# Reading a Nanobody Interface Around an Exposed Lysine

The most distinctive feature of this site is a lysine on a helix, with histidines close by and a tyrosine further along the same helix. Its long, positively charged side chain offers a binder two things at once: a charge to pair with and a greasy stem to pack against. Nearby strands and loops add aromatic residues, small polar residues and a few acids.

The target was a DUF779 domain-containing protein from an unclassified Campylobacter, and the binder was a nanobody, a single antibody domain that makes contact mainly through three loops, CDR1, CDR2 and CDR3. All the structures were modelled, and every verdict on binding was a computed estimate from the modelled interface, not a laboratory measurement.

Target sequence: MLKASKNALDLIEKLKALYPNFIIYVSGGCCDGSALMVYDDFKLGENDYKLGEIENIGIFVHIKHYKAYLEGKNLELDATRGRGSEFSLDYELNEHFLLHSELCEI

Starting nanobody: QVQLVESGGGLVQSGDSLRLSCTASGRISSNYELGWYRQAPGKRRELVADILSNRNLLYADSVKGRFTISRDNTKDTVYLQMNSLKPEDTAVYYCNAYDTRTPQDYWGKGTQVTVSS

Folding the sequences together gives this model.
């Protein structure tokens, strides 16, 4: 199950004001420095698994990371102040997404 | 760019062992996860085994206890030791390198493994 905090919903709304289409991608592995990346030009492939949608924004992860770390867990999309990756669209907003789970924090 | 070259496939009999090798070339870093997938005729490509970036090993349930993935860190080479092979293991086996940062999969051309009964 995937839910979103108010902080995540607020960041999504800020991003929608700037970018007509985007996705959120859980890059890296859980528990080893994973980042949630916001892309508007990402090409989804056969190994990209959809965790769900929040406010019509798709959240994706590689299928092996889904199976290794996320399957069967309650997940929460959250956000906090501070810059994440310079390659993520949310960098300009000085906020970034987090993914919380029973097993580990992202 | 990452290039992957598989070797070690072939025709074997049920119960035999086979060892696949995959050599990665190009820029490989600790962000890359190396692994093996397979595709049987008429089926989707499925994960077989992977070495995750935290060094934990991931196996498909159907191969646990029979297959072992390992990596030679000095050669950027990943191996799949396949023991107790069954006809249902027949497939094209693909080496995979996954860059966890971009993120992006890279694929080899595949090597055929055929297990006769």
């Amino acid at each position: 199950m995937l839910k979103a905090s108010k902080n995540a919903l607020d960041l999504i709304e800020k991003l929608k004001a700037l970018y007509p289409n985007f996705i959120i991608y859980v890059s890296g592995g859980c528990c080893d420095g994973s980042a949630l990346m916001v892309y508007d030009d990402f090409k989804l492939g056969e190994n990209d698994y959809k965790l769900g949608e929040i406010e019509n924004i798709g959240i994706f992860v590689h299928i092996k990371h889904y199976k290794a770390y996320l399957e069967g867990k309650n997940l929460e999309l959250d956000a906090t102040r501070g810059r994440g990756s310079e390659f993520s669209l949310d960098y300009e907003l000085n906020e970034h997404f987090l993914l919380h789970s029973e097993l580990c924090e992202i | 760019q990452v290039q992957l070259v598989e070797s070690g496939g072939g025709l074997v009999q049920s119960g035999d062992s086979l060892r696949l090798s995959c050599t990665a070339s190009g820029r490989i870093s600790s962000n890359y996860e190396l692994g093996w997938y397979r595709q049987a005729p008429g089926k989707r490509r499925e994960l077989v085994a992977d070495i995750l970036s935290n060094r934990n090993l991931l196996y498909a349930d159907s191969v646990k206890g029979r297959f072992t993935i390992s990596r030679d860190n000095t050669k950027d080479t990943v191996y799949l030791q396949m023991n107790s092979l069954k006809p249902e293991d027949t497939a094209v086996y693909y080496c995979n390198a996954y860059d966890t940062r971009t993120p992006q999969d890279y694929w080899g051309k595949g090597t055929q493994v055929t297990v006769s009964s």

Residues are numbered sequentially along each chain, so the nanobody numbers do not follow an antibody scheme. The lysine is target K64, its neighbors include H62 and H65, and the tyrosine is Y69. In the starting model, binder E33 (CDR1) and D50 (CDR2) both formed salt bridges with K64. Binder Y98 (CDR3) packed across H62, K64 and H65, while binder P103 (CDR3) sat against target Y25, Y39 and F42. Each step below changed the parent, meaning the best design so far.

## 1. L58M + Y98W + T102H

This step changed one CDR2 residue, L58, and two CDR3 residues, Y98 and T102. The new design was far more likely to bind, by the model, and became the parent. W98 kept the packing on target H62, K64 and H65, added Y25, and gained a hydrogen bond to the backbone of S27. M58 still packed on K64 but exchanged A68 for K67. H102 made only slight contact with Y39, where the backbone of T102 had formed a hydrogen bond. Tryptophan's larger aromatic surface may have contributed, but the three changes were not separated.

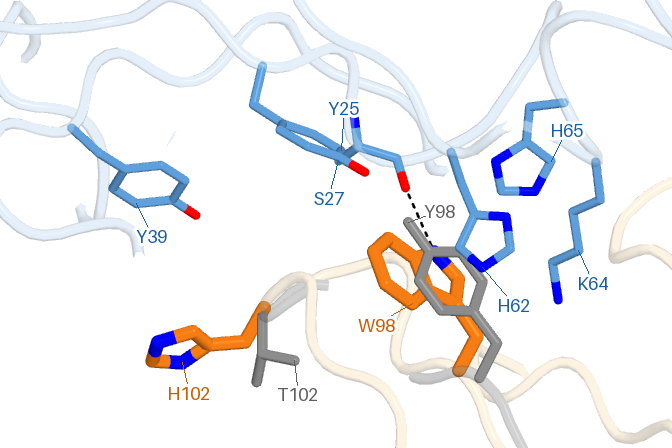
Close-up of Y98W and T102H, with the old side chains gray, the new ones orange, and target residues Y25, S27, Y39, H62, K64 and H65 blue. In every panel, a dashed line is a polar contact in that particular model; the text goes by what most predictions agree on, which may be fewer bonds.

## 2. P103K + D105T

Both changes fell in CDR3. The result underperformed the parent in silico by a wide margin, so the parent was kept. P103 had packed on target Y25, S27, Y39 and F42, while D105 had only grazed N47 and H62. The model found no dependable placement for the variant, so its new contacts cannot be read. One plausible reason is that a long, charged lysine suited this largely aromatic patch less well than compact, nonpolar proline. The share due to D105T is unknown.

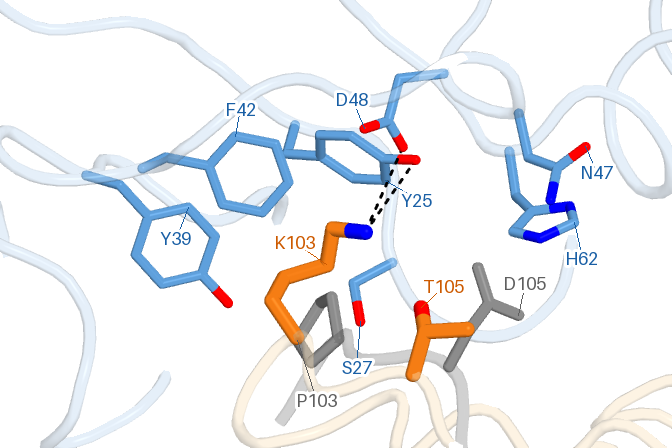
Close-up of P103K and D105T, with target residues Y25, S27, Y39, F42, N47, D48 and H62.

## 3. E33H + R101I

Here one change was in CDR1 and the other in CDR3. Predicted binding was far weaker, and the parent carried forward unchanged. In the parent, E33 formed a salt bridge with target K64 and both packed on and hydrogen-bonded to H65. R101 lay at the edge of M37 and F87, with little direct contact. Again the variant had no trustworthy pose. Losing the negative charge opposite K64 probably hurt, though R101I changed at the same time and could have been responsible.

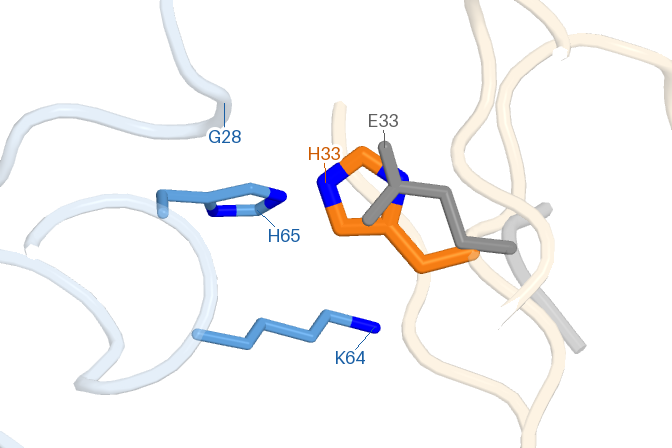
Close-up of E33H, with the variant laid onto the earlier design's pose and target residues G28, K64 and H65 shown.

## 4. L52F + M58L

These two changes sat side by side in the CDR2 part of the interface. The model called it even: predicted binding was about the same, and the parent was retained. F52 spread over target K64, H65, A68 and Y69, where L52 had touched only K64 and Y69. L58 kept K64 but gave up K67, and the unchanged binder residue N56 gained a hydrogen bond to Y69. The wider aromatic contact may have been offset by losses elsewhere, but the pair cannot say which change did what.

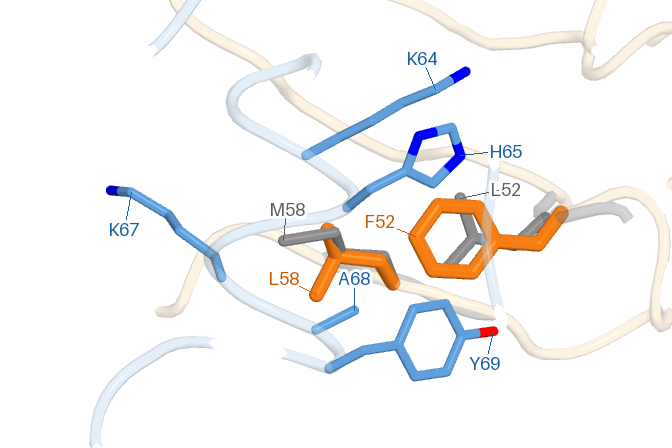
Close-up of L52F and M58L, with target residues K64, H65, K67, A68 and Y69.

## 5. S53L + N54D

Two neighboring CDR2 residues changed together. There was a plain predicted gain, and this design became the new parent. S53 had no steady partner in the previous parent, whereas L53 packed on target D32. D54 preserved what N54 had done, packing on Y69 and hydrogen-bonding to it. Away from the changed positions, binder Y37 gained a hydrogen bond to H62. Leucine's extra size probably explains the new contact at position 53, but credit for the gain has to stay with the pair.

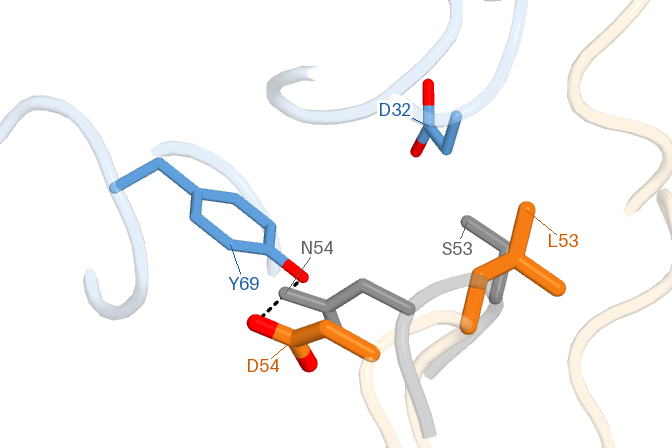
Close-up of S53L and N54D, with target residues D32 and Y69.

## 6. L53F + N96H

This step changed L53 in CDR2 and N96 in CDR3. It was less likely to bind, by the model, and the parent stayed in place. F53 packed on target D32, as L53 had, and also reached G33. H96 made slight contact with H62 and K64, against K64 alone before. Other binder residues gained contacts too: M58 with A68, T100 with the backbone of G33, and D105 with H62. Only the hydrogen bond from Y37 to H62 was lost. The contacts do not explain the weaker prediction, a useful warning against simply counting them.

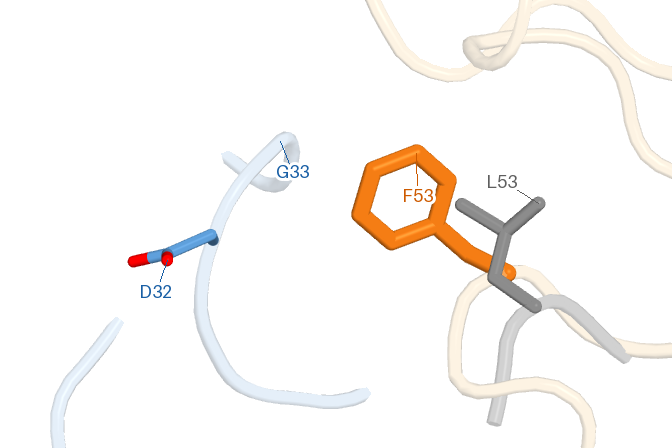
Close-up of L53F, with target residues D32 and G33.

## 7. S29G + Q104R

One change was in CDR1, the other in CDR3. Together they outperformed the parent in silico by a clear margin and were carried forward. Yet neither S29 nor Q104 had a steady contact with the target, and neither did G29 or R104. The modelled interface therefore offers no explanation, and nothing shows whether one change or both mattered. Residues outside the direct contacts can still shift a prediction.

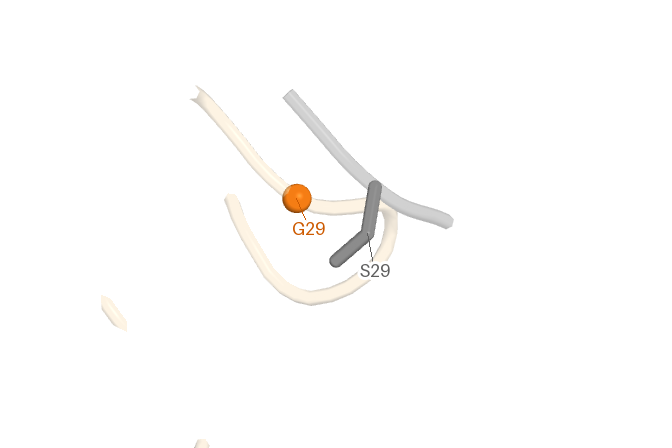
Close-up of S29G, where no target residue is close enough to be drawn.

## 8. N56I

A single CDR2 residue changed here. Predicted binding was weaker, and the parent was left as it was. N56 had scarcely met target Y69, while I56 packed on it, so the direct contact actually grew. The model also no longer placed binder E33 near D32, an acid whose like charge should not favor binding. Both shifts might have been expected to help, so the contacts leave this loss unexplained.

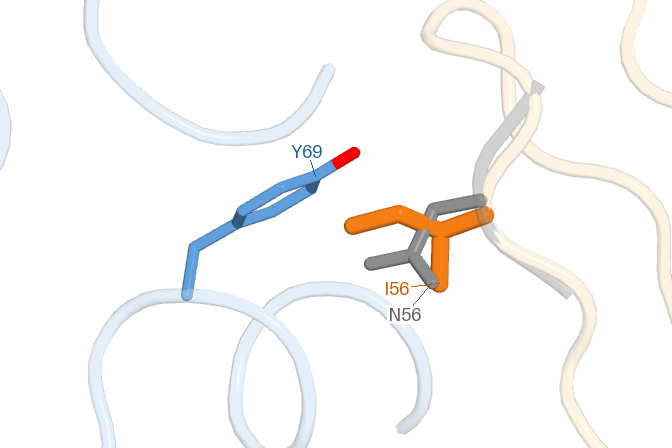
Close-up of N56I, with target residue Y69.

## 9. D50W + D105Y

This pair replaced an acid in CDR2 and another in CDR3 with large aromatic residues. The predicted loss was large, and the parent did not change. D50 had packed on target K64 and formed a salt bridge with it; D105 had only skimmed N47 and H62. The variant gave no reliable pose. Tryptophan cannot supply the negative charge that D50 offered K64, which is a likely part of the trouble, although D105Y was never tested separately.

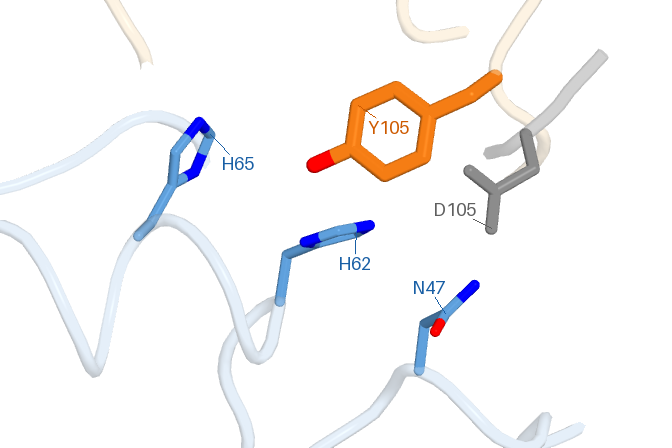
Close-up of D105Y, with target residues N47, H62 and H65.

## 10. R101L

Only R101 in CDR3 changed. Even so, the variant was far less likely to bind, by the model, and the parent was retained. R101 had made marginal contact with target M37, S85 and F87, and L101 did little more with M37 and Y39. The clearer difference was next door, where binder H102 lost both its packing on Y39 and its hydrogen bond to it. Leucine lacks arginine's positive charge and polarity, which may matter here, but the slight direct contacts do not account for so large a drop.

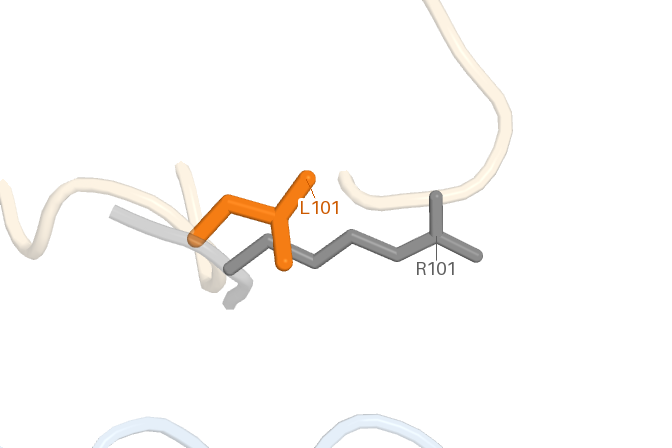
Close-up of R101L, where no target residue is close enough to be drawn.

## 11. D105N

This step changed one CDR3 residue, keeping its size nearly constant while removing its negative charge. Predicted binding was stronger, and N105 entered the parent. D105 had lightly touched target N47 and H62; N105 lightly touched H62 alone. With contacts this faint, the gain did not come from an obvious new bond. The loss of charge is the main chemical difference and may be what helped.

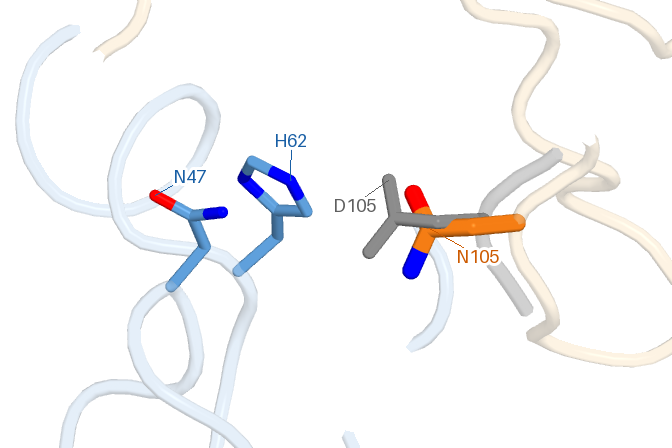
Close-up of D105N, with target residues N47 and H62.

## 12. E33Q + L53N + D54W

One CDR1 residue and two CDR2 residues changed. The triple variant fell far below the parent in predicted binding, so the parent stood. Q33 kept hydrogen bonding and packing with target K64 and H65, but not the salt bridge. N53 gave up packing on D32 for a hydrogen bond to Y69. W54 found no steady partner, whereas D54 had packed on Y69 and hydrogen-bonded to it. Loss of the charge pairing at position 33 is one plausible cause among three.

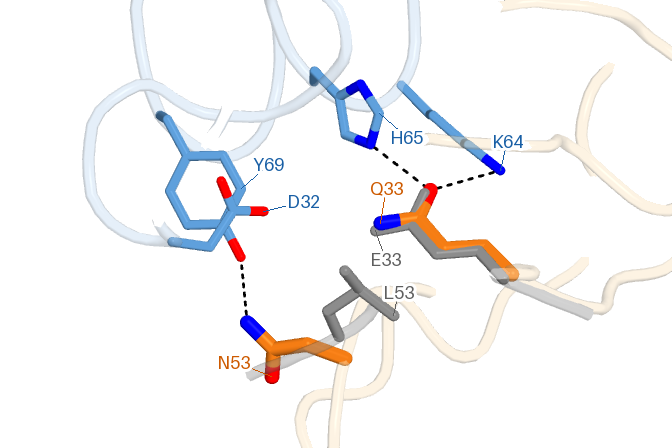
Close-up of E33Q and L53N, with target residues D32, K64, H65 and Y69.

## 13. D54E + P103F

This step lengthened an acid in CDR2 and enlarged a nonpolar residue in CDR3. It underperformed the parent badly in silico and was not carried forward. D54 had packed on and hydrogen-bonded to target Y69, and P103 had packed on Y25, S27, M37 and Y39. No pose could be trusted for the variant. Phenylalanine may simply have been too bulky for proline's place, but D54E remains a possible contributor.

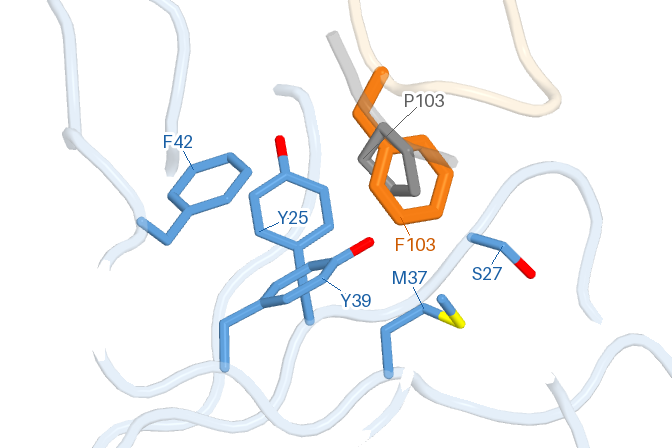
Close-up of P103F, with target residues Y25, S27, M37, Y39 and F42.

## 14. E33D + R101T

A shortened CDR1 acid was combined with a smaller, uncharged CDR3 residue. Predicted binding was much weaker, and the parent remained. D33 still formed the salt bridge with target K64 and the hydrogen bond to H65, but no longer packed on H65. T101 only brushed S27 and M37. Elsewhere, binder L53 lost its packing on D32 and W98 lost its packing on H65. Since the K64 charge pair survived, its loss cannot be the reason; replacing R101 is a plausible one, given step 10.

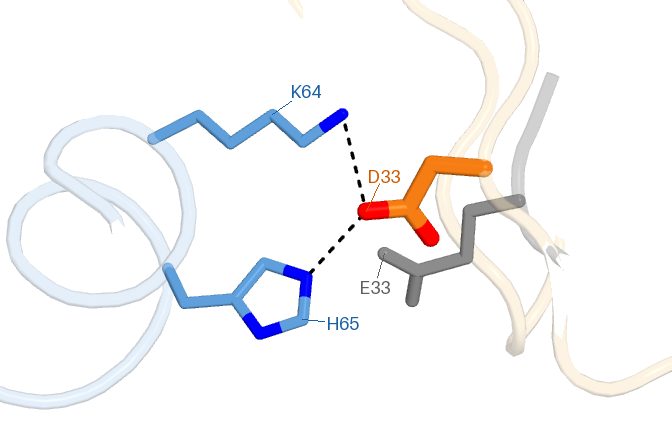
Close-up of E33D, with target residues K64 and H65.

## 15. W98Q

This was a single change in CDR3. It brought a large predicted loss, and the parent was unchanged. W98 had packed on target Y25, H62, K64 and H65 and hydrogen-bonded to the backbone of S27. Q98 kept only a hydrogen bond to K64, and binder L53 also lost its packing on D32. The likely reason is that glutamine could not replace tryptophan's broad aromatic surface.

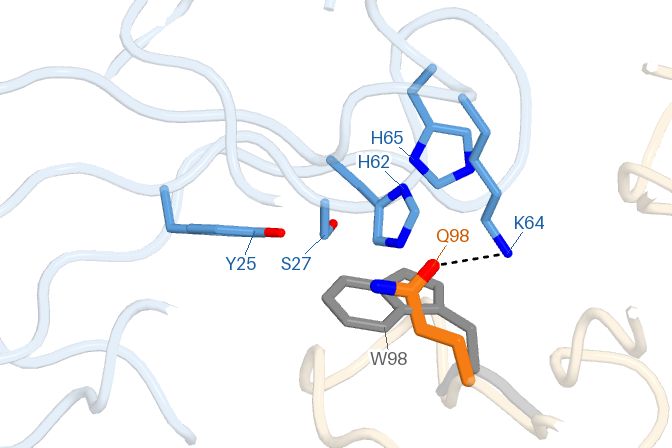
Close-up of W98Q, with target residues Y25, S27, H62, K64 and H65.

## 16. T100Y + P103F

Both changes enlarged side chains in CDR3. The variant was far less likely to bind, by the model, and the parent held. The backbone of T100 had hydrogen-bonded to target S27, while P103 had packed on Y25, S27, M37 and Y39. The variant's placement was too uncertain to interpret. Added bulk at this close-packed stretch is a reasonable suspect, but the two positions cannot be told apart.

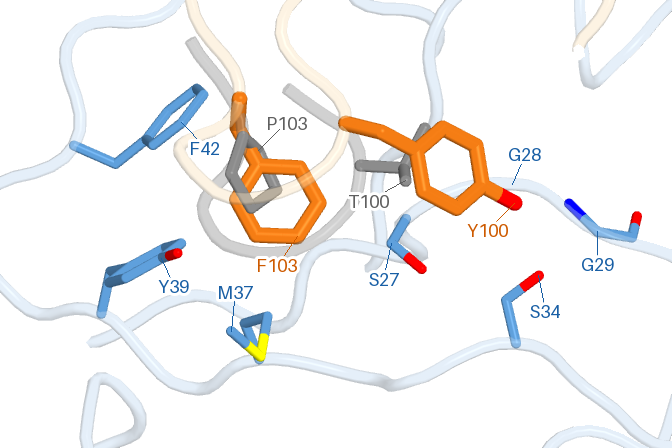
Close-up of T100Y and P103F, with target residues S27, G28, G29, S34, M37, Y39 and F42.

## The best design

The best design overall was the one from step 11. It was predicted far more likely to bind than the starting nanobody, with a confidently modelled interface.

Final nanobody: QVQLVESGGGLVQSGDSLRLSCTASGRIGSNYELGWYRQAPGKRRELVADILLDRNLMYADSVKGRFTISRDNTKDTVYLQMNSLKPEDTAVYYCNAWDTRHPRNYWGKGTQVTVSS

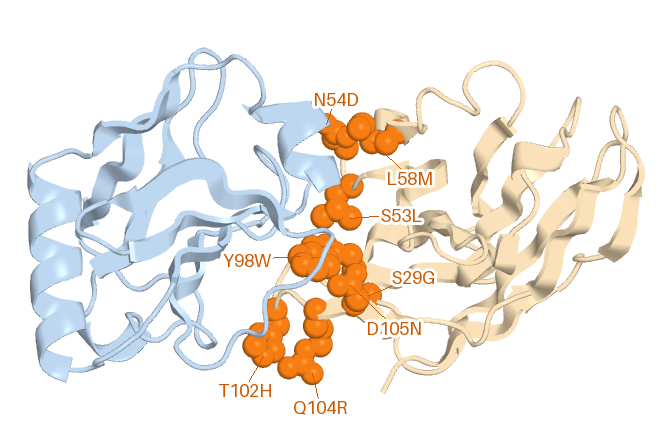
The whole final complex, with the target pale blue, the binder pale orange, and the side chains that differ from the start shown as orange spheres.

## What this target wants from a binder

The predictions favor a binder that surrounds target K64 with both charge and aromatic surface. Acids at binder positions 33 and 50 supply the charge. Glutamate at 33 and aspartate at 50 were never bettered, though their replacements were always tested alongside other changes. At 98, a broad aromatic side chain is favored: tryptophan arrived in a winning trio, and replacing it with glutamine alone was very costly.

In the rest of CDR3, the predictions favor keeping arginine at 101, where leucine alone caused a large loss despite the arginine's slight contacts. They also favor compact proline at 103 beside Y25, S27, M37 and Y39; lysine and phenylalanine both failed there, always with partners. Neutral asparagine at 105 outperformed aspartate directly. Histidine at 102 contacts Y39 and F87 in the final model, but its own effect was not isolated.

In CDR2, leucine at 53 and aspartate at 54 are favored as a pair, touching D32 and Y69. Asparagine is preferred to isoleucine at 56, while 52 and 58 appear to tolerate modest nonpolar swaps.

What to avoid is removing the acids facing K64, shrinking the aromatic surface at 98, or crowding the tight part of CDR3. Extra contacts alone are a poor guide: steps 6 and 8 added them and lost ground, while step 7 gained without any.